The starting design is a 114-residue nanobody modelled against the strands and neighbouring loops of a PepSY domain-containing protein from Actinomycetota.

Target: MFEAVEFIEIQEEGRPNPTPSERVLGTFADEQEAVAVGRAAKDQFHSEGRAEYAWWVVRNQGAQLANWIADSSNNQEFVLDLRTGQLVEVE

Starting nanobody: QVQLVESGGGLVQAGGSLRLSCAASGSISSYLKVGWYRQAPGKQRELVAAITSKGKLKYADSVKGRFTLSRDNAKNTVYLQMNSLKPEDTAVYYCNVIYDRFYWGQGTQVTVSS

This is the structural model for those sequences.
Amino acid sequence: MFEAVEFIEIQEEGRPNPTPSERVLGTFADEQEAVAVGRAAKDQFHSEGRAEYAWWVVRNQGAQLANWIADSSNNQEFVLDLRTGQLVEVE
Amino acid sequence: QVQLVESGGGLVQAGGSLRLSCAASGSISSYLKVGWYRQAPGKQRELVAAITSKGKLKYADSVKGRFTLSRDNAKNTVYLQMNSLKPEDTAVYYCNVIYDRFYWGQGTQVTVSS
């Protein structure tokens, strides 16, 4: 089963490294469905104009299969390249 | 786990200069993004300067031409050279890294007096 998960850092003055909130978005038999859900959550976060720092993960049995990192201050996205296992910058 | 330690903050008169340093616990050449953010009292944390693994360098408009981001990969250290400082640059400055998530230092205070 593939799990899509959302992590959000709630930034507070004087607390630079808070424990992020974790929300399981769903569990799916199909990897591409889990990826679609993770991407949609990222897109929704951006559309709401939130200032928090967030990332989304698709994982199976602890292995990360997709990762998105949203830096809303920079309009920057990073995604997992499945061939190399490395996160790469998206234009 | 990435740990970041900032130094170099302090009190300086307007027009002065400071150089901030950020020592990273891991290899900075492996990070997707390294940079600096700042937060003034009652305001949201904002980007100051950053460079990505593809070499994209970005500065906030308010600091362009005055601040310079650099790094020393051998020392795993990121620098922010701040020249022509203004009172509105007063903030806590945070080192930031993206590796597999966001990581932040504890911050260093910069205060620019008129």

Every structure and outcome here reflects a prediction model's view of the interface, not a laboratory measurement. Numbering runs sequentially along each chain, without an antibody scheme.

In the binder's CDR3 loop, Phe102 nestles among target Tyr53, Trp55, Ile69, Ala70 and Asp71. Beside it, Ile98 rests on target Ile69 and Phe78, while Arg101 lies against target Trp55 and forms a salt bridge with Glu9. From CDR1, Leu32 meets target Leu87 and Lys33 pairs with target Asp71. CDR2 reaches target Glu89 through Lys56, and framework residues, including Tyr37 and Trp104, add hydrogen bonds. Each variant is compared with the working design, the best so far.

## Variant 1: T52V and Y103W

Applied to this nanobody, T52V and Y103W yield a looser predicted binder. Binder Thr52 and Tyr103 only graze target Glu89 and Asn17, respectively, and the variant cannot be placed reliably. Valine removes a hydroxyl near an acidic side chain, but such faint contacts explain little.

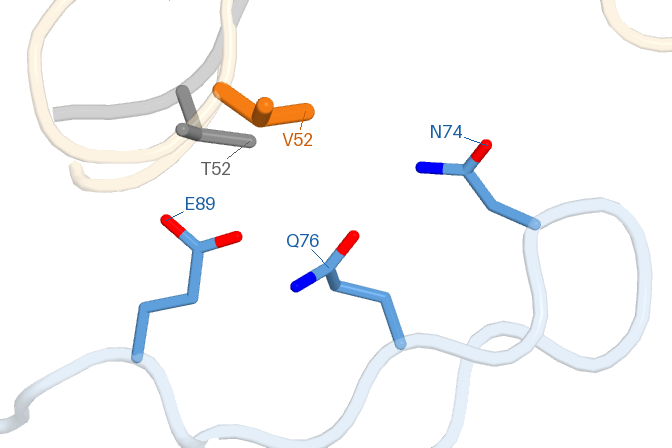
T52V overlaid on the earlier pose, with the old side chain gray, the new one orange, and target Asn74, Gln76 and Glu89 blue. Each close-up shows one of several predicted models, with close polar atoms joined by dashes; some don't hold up in repeat predictions, and the text doesn't count them.

## Variant 2: L32F and R101G

The model suggests that L32F with R101G leaves affinity far lower than before. No dependable pose emerges. Glycine cannot reproduce arginine's contacts with target Glu9 and Trp55, and phenylalanine may crowd target Leu87, so either swap could be responsible.

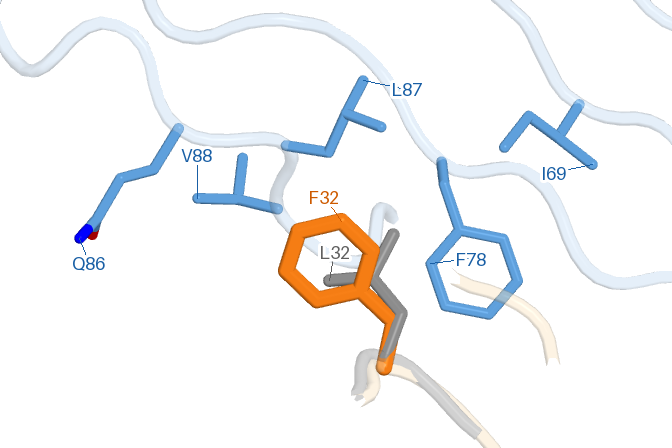
L32F overlaid on the earlier pose, near target Ile69, Phe78 and Leu87.

## Variant 3: R101M and Y103K

Once R101M and Y103K are made, binding is expected to decrease. Methionine keeps a long side chain but lacks the charge that pairs with target Glu9. The new lysine nearby apparently does not compensate, though the variant's placement is uncertain.

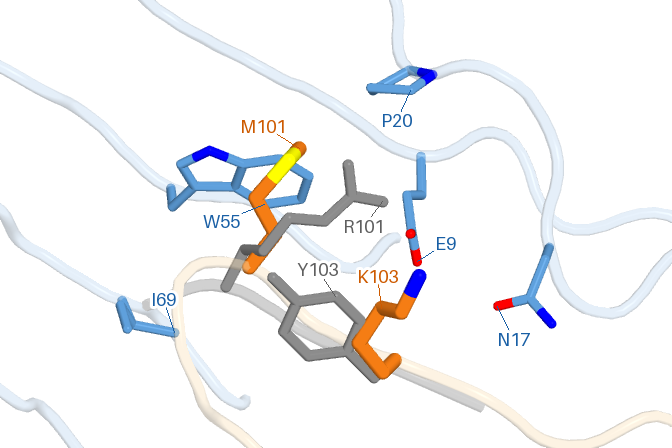
R101M and Y103K overlaid on the earlier pose, near target Glu9, Asn17 and Trp55.

## Variant 4: K54R and R101F

The variant with K54R and R101F is predicted to lose much of its affinity. It finds no convincing pose. Binder Lys54 has no lasting target contact, so suspicion falls on position 101, where an aromatic ring may be a poor substitute for arginine beside target Trp55.

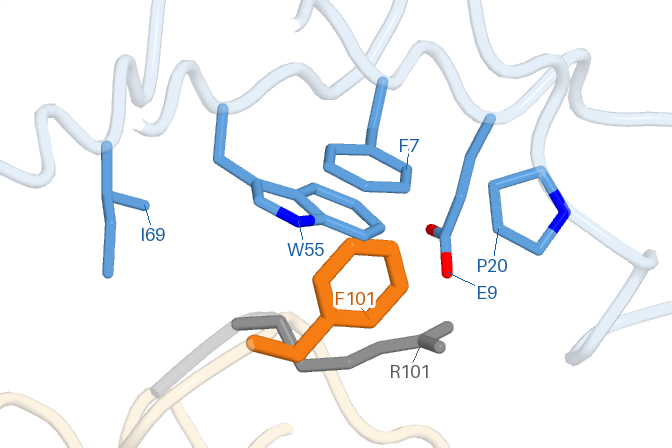
R101F overlaid on the earlier pose, near target Phe7, Glu9 and Trp55.

## Variant 5: L32Q and F102L

Carrying L32Q and F102L, the binder is expected to attach less firmly. Its position is unresolved, but leucine probably fills less of the space between target Tyr53, Trp55 and Ile69, while glutamine brings a polar group to the nonpolar target Leu87.

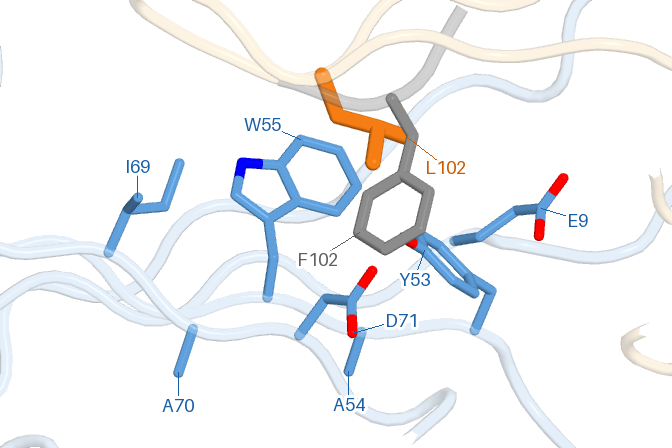
F102L among target Tyr53, Trp55, Ile69 and Asp71.

## Variant 6: R101F and F102I

Together, R101F and F102I yield a much looser binder in the prediction. Both original side chains lean on target Trp55, so replacing them at once plausibly dismantles that patch. The model offers no trustworthy arrangement, and the starting nanobody remains the working design.

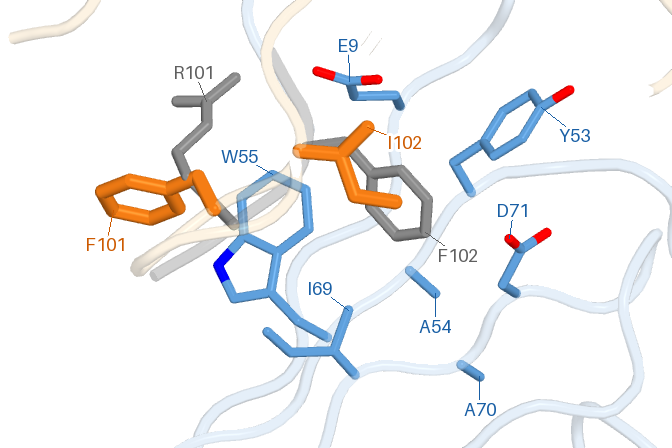
R101F and F102I overlaid on the earlier pose, near target Glu9, Tyr53 and Trp55.

## Variant 7: K33R and D100E

The model suggests that K33R with D100E leaves affinity higher than before. Binder Arg33 retains lysine's contacts with target Asp71 and Phe78 and adds a hydrogen bond to Gln76. Binder Glu100 keeps the backbone hydrogen bond to target Asn67 and now reaches Leu82. Elsewhere, binder Gln39 and Tyr99 settle against target Glu13 and Leu80, respectively. Longer reach with unchanged charge may explain the gain, and both swaps are carried forward.

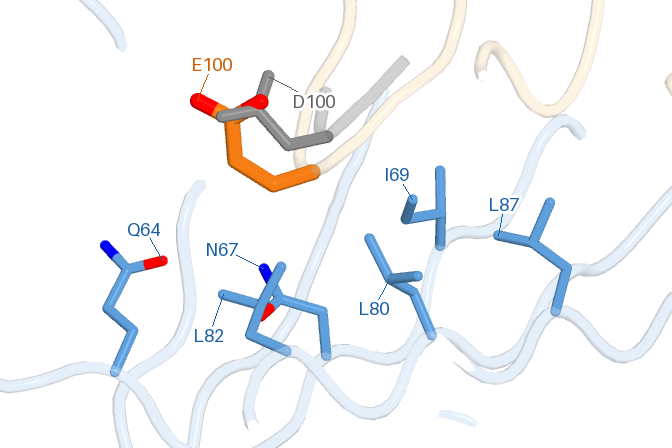
D100E beside target Asn67, Leu80 and Leu82.

## Variant 8: L32I and S53G

With L32I and S53G in place, binding is expected to fall below the new working design's. Binder Leu32 sits against target Phe78 and Leu87, whereas isoleucine only skims Ile69, Leu80 and Leu87. Glycine gives up serine's faint touch on target Leu87. Binder Gln39 also loses target Glu13, and binder Thr52 loses its current hydrogen bond to target Glu89, suggesting a wider shift in fit.

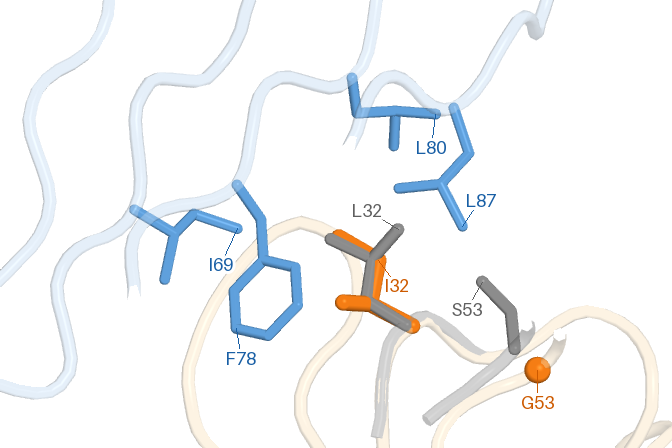
L32I and S53G near target Ile69, Phe78, Leu80 and Leu87.

## Variant 9: S53D and I98T

The variant with S53D and I98T is predicted to lose affinity. Aspartate still brushes target Leu87, and threonine still meets target Ile69 and Phe78, although its hydroxyl may suit that nonpolar surface poorly. The lost contacts lie elsewhere: binder Thr52 with target Glu89, and binder Tyr99 with target Leu80.

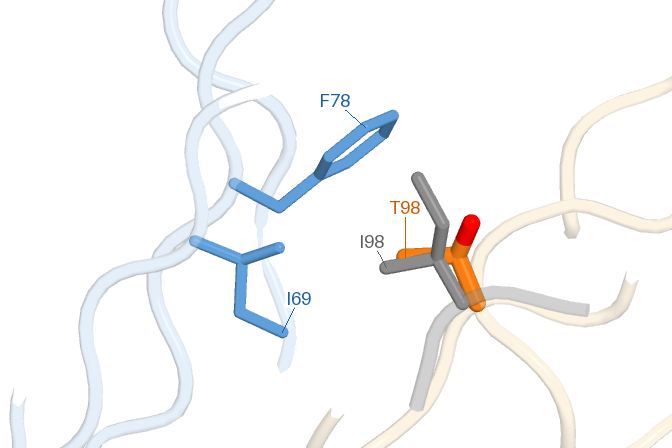
I98T beside target Ile69 and Phe78.

## Variant 10: I98L and Y103Q

Carrying I98L and Y103Q, the binder is expected to attach far less firmly. No reliable pose remains. Leucine is about as hydrophobic as isoleucine, so shape may matter against target Ile69 and Phe78. Alternatively, binder Tyr103 may support its loop in ways its slight target contact does not reveal.

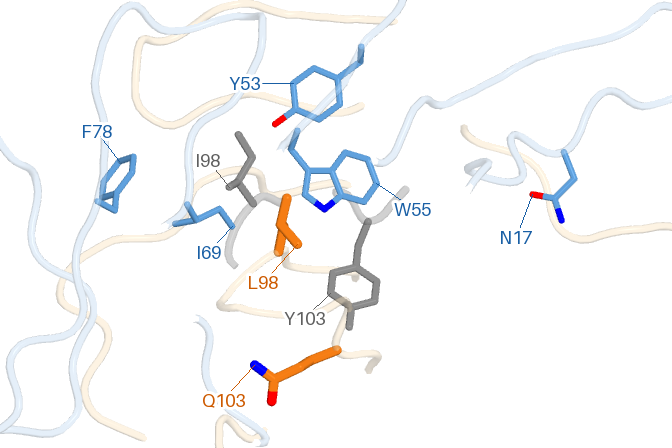
I98L and Y103Q with target Asn17, Ile69 and Phe78.

## Variant 11: Y99R and Y103G

Applied to the working design, Y99R and Y103G yield a much looser predicted binder. Arginine puts a charge where tyrosine rests on target Leu80, and glycine may make CDR3 too flexible. Without a dependable structure, both explanations are tentative.

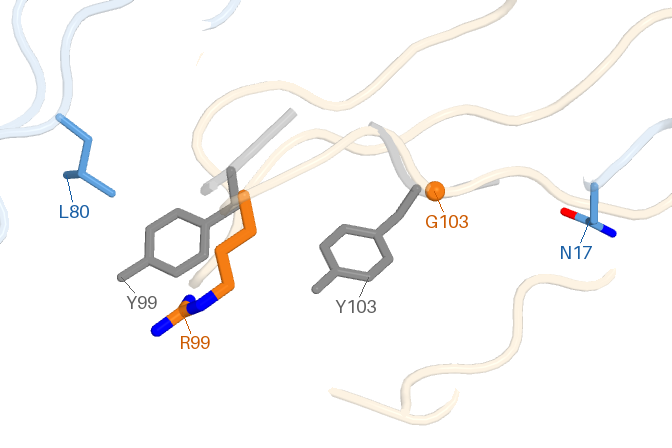
Y99R and Y103G with target Asn17 and Leu80.

## Variant 12: Y99D and F102I

The model suggests that Y99D with F102I leaves affinity much lower. It cannot settle on a pose. The swaps remove one aromatic ring from target Leu80 and another from the patch around target Tyr53 and Trp55, probably sacrificing nonpolar packing at both sites.

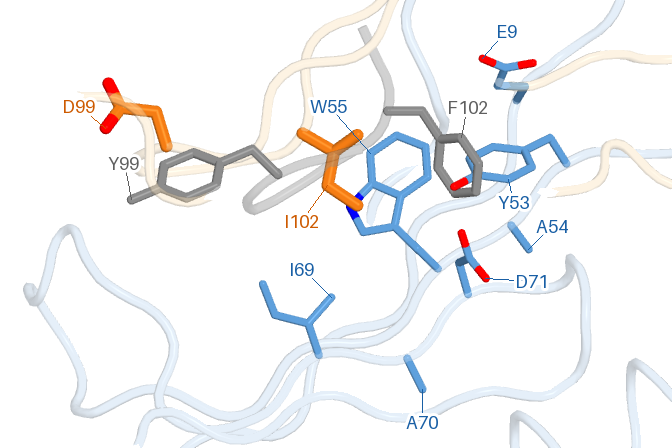
Y99D and F102I with target Tyr53, Trp55 and Ile69.

## Variant 13: E100L and R101M

Once E100L and R101M are introduced, binding is expected to drop sharply. The variant's placement is unclear. Methionine cannot form a salt bridge with target Glu9, while leucine could in principle keep the backbone bond to target Asn67, so the contacts do not readily explain the drop's size.

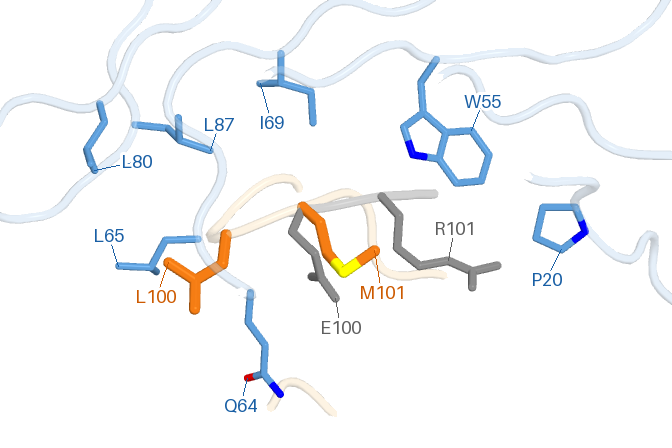
E100L and R101M near target Trp55, Ile69 and Leu80.

## Variant 14: S30V and L32V

The variant with S30V and L32V is predicted to gain affinity. Binder Val32 keeps leucine's contacts with target Phe78 and Leu87, while binder Val30 gives up serine's glancing contact with that same Leu87. Binder Thr52 also loses its hydrogen bond to target Glu89. These contacts do not explain the improvement, but both swaps join the working design.

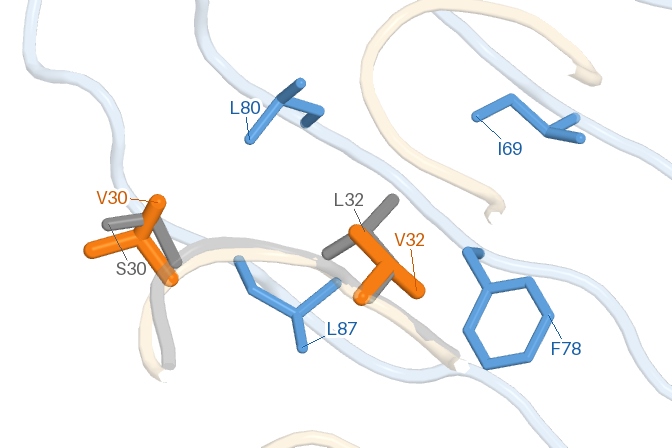
S30V and L32V near target Phe78, Leu80 and Leu87.

## Variant 15: Y31L and T52N

Carrying Y31L and T52N, the binder is expected to attach far more firmly. Where binder Tyr31 has no stable contact, Leu31 lies against target Gly85 and Gln86 and forms a backbone-to-backbone hydrogen bond with Leu87. Binder Asn52 hydrogen-bonds to target Glu89, which threonine only grazes, and binder Ser53 gains bonds to target Gln86 and the Leu87 backbone.

In exchange, binder Val32 leaves target Phe78 and Leu87, and binder Arg33 loses its salt bridge with target Asp71. Closer pairing along the target strand from Gly85 to Glu89 seems to outweigh these losses. Both swaps are kept, and neither can take sole credit.

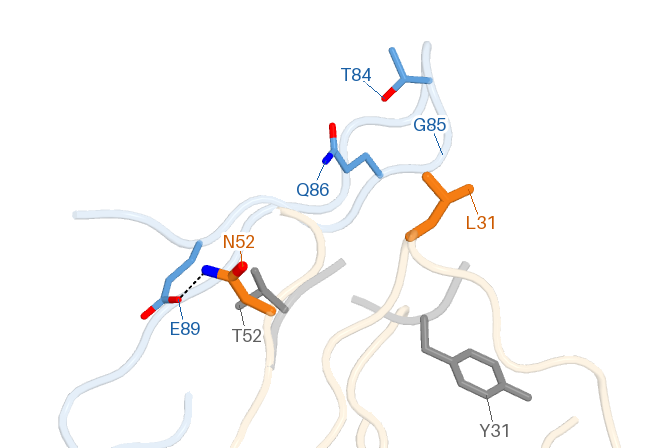
Y31L and T52N near target Gly85, Gln86 and Glu89, with the old binder overlaid on the new pose.

## Variant 16: Y99N and R101I

Together, Y99N and R101I yield a far looser predicted binder. In the working design, Tyr99 covers target Leu80, Gly85 and Leu87 and hydrogen-bonds to the Gly85 backbone. Binder Arg101 rests on target Trp55, now without its salt bridge. The shorter replacements probably cannot preserve this packing, though no reliable pose shows what they do.

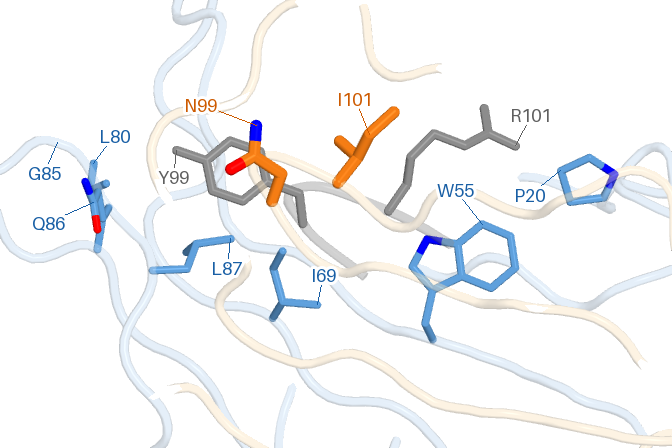
Y99N and R101I near target Trp55, Leu80, Gly85 and Leu87.

## The resulting design

Variant 15 is the best overall and is predicted to bind far better than the start. It carries S30V, Y31L, L32V, K33R, T52N and D100E.

Final nanobody: QVQLVESGGGLVQAGGSLRLSCAASGSISVLVRVGWYRQAPGKQRELVAAINSKGKLKYADSVKGRFTLSRDNAKNTVYLQMNSLKPEDTAVYYCNVIYERFYWGQGTQVTVSS

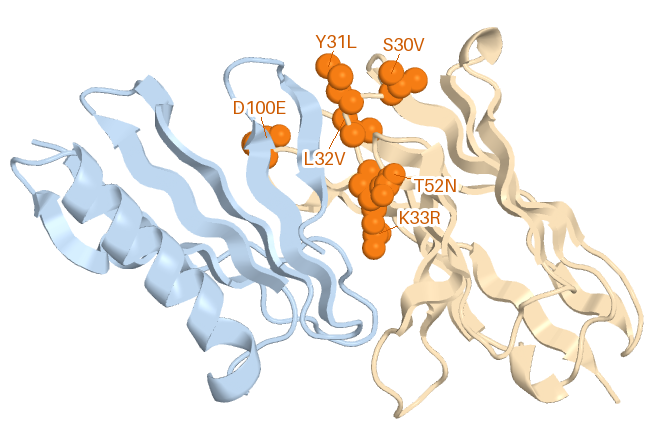
The final complex, with the target pale blue, the binder pale orange and the changed side chains as orange spheres.

## What this target wants

The predictions favor a CDR3 that covers the target's nonpolar strand surface: isoleucine at 98 against target Ile69 and Phe78, tyrosine at 99 over target Leu80, arginine at 101 along target Trp55, and phenylalanine at 102 between target Tyr53, Trp55 and Ile69. Framework Tyr37 and Trp104, never varied, supply hydrogen bonds to target Asp71 and Glu9.

Around this core, the favored binder has leucine at 31 and small hydrogen-bonding side chains at 52 and 53, all engaging the target strand around Leu87. It also has compact valine at 32, arginine at 33 reaching target Gln76, and glutamate at 100.

Because every swap comes paired, lessons about single positions are inferences. Still, the predictions argue against replacing binder Arg101 with glycine or a hydrophobic residue, removing the rings at 99 and 102, or changing the shape or polarity of Ile98. They also favor leaving binder Tyr103 alone, however little of the target it touches.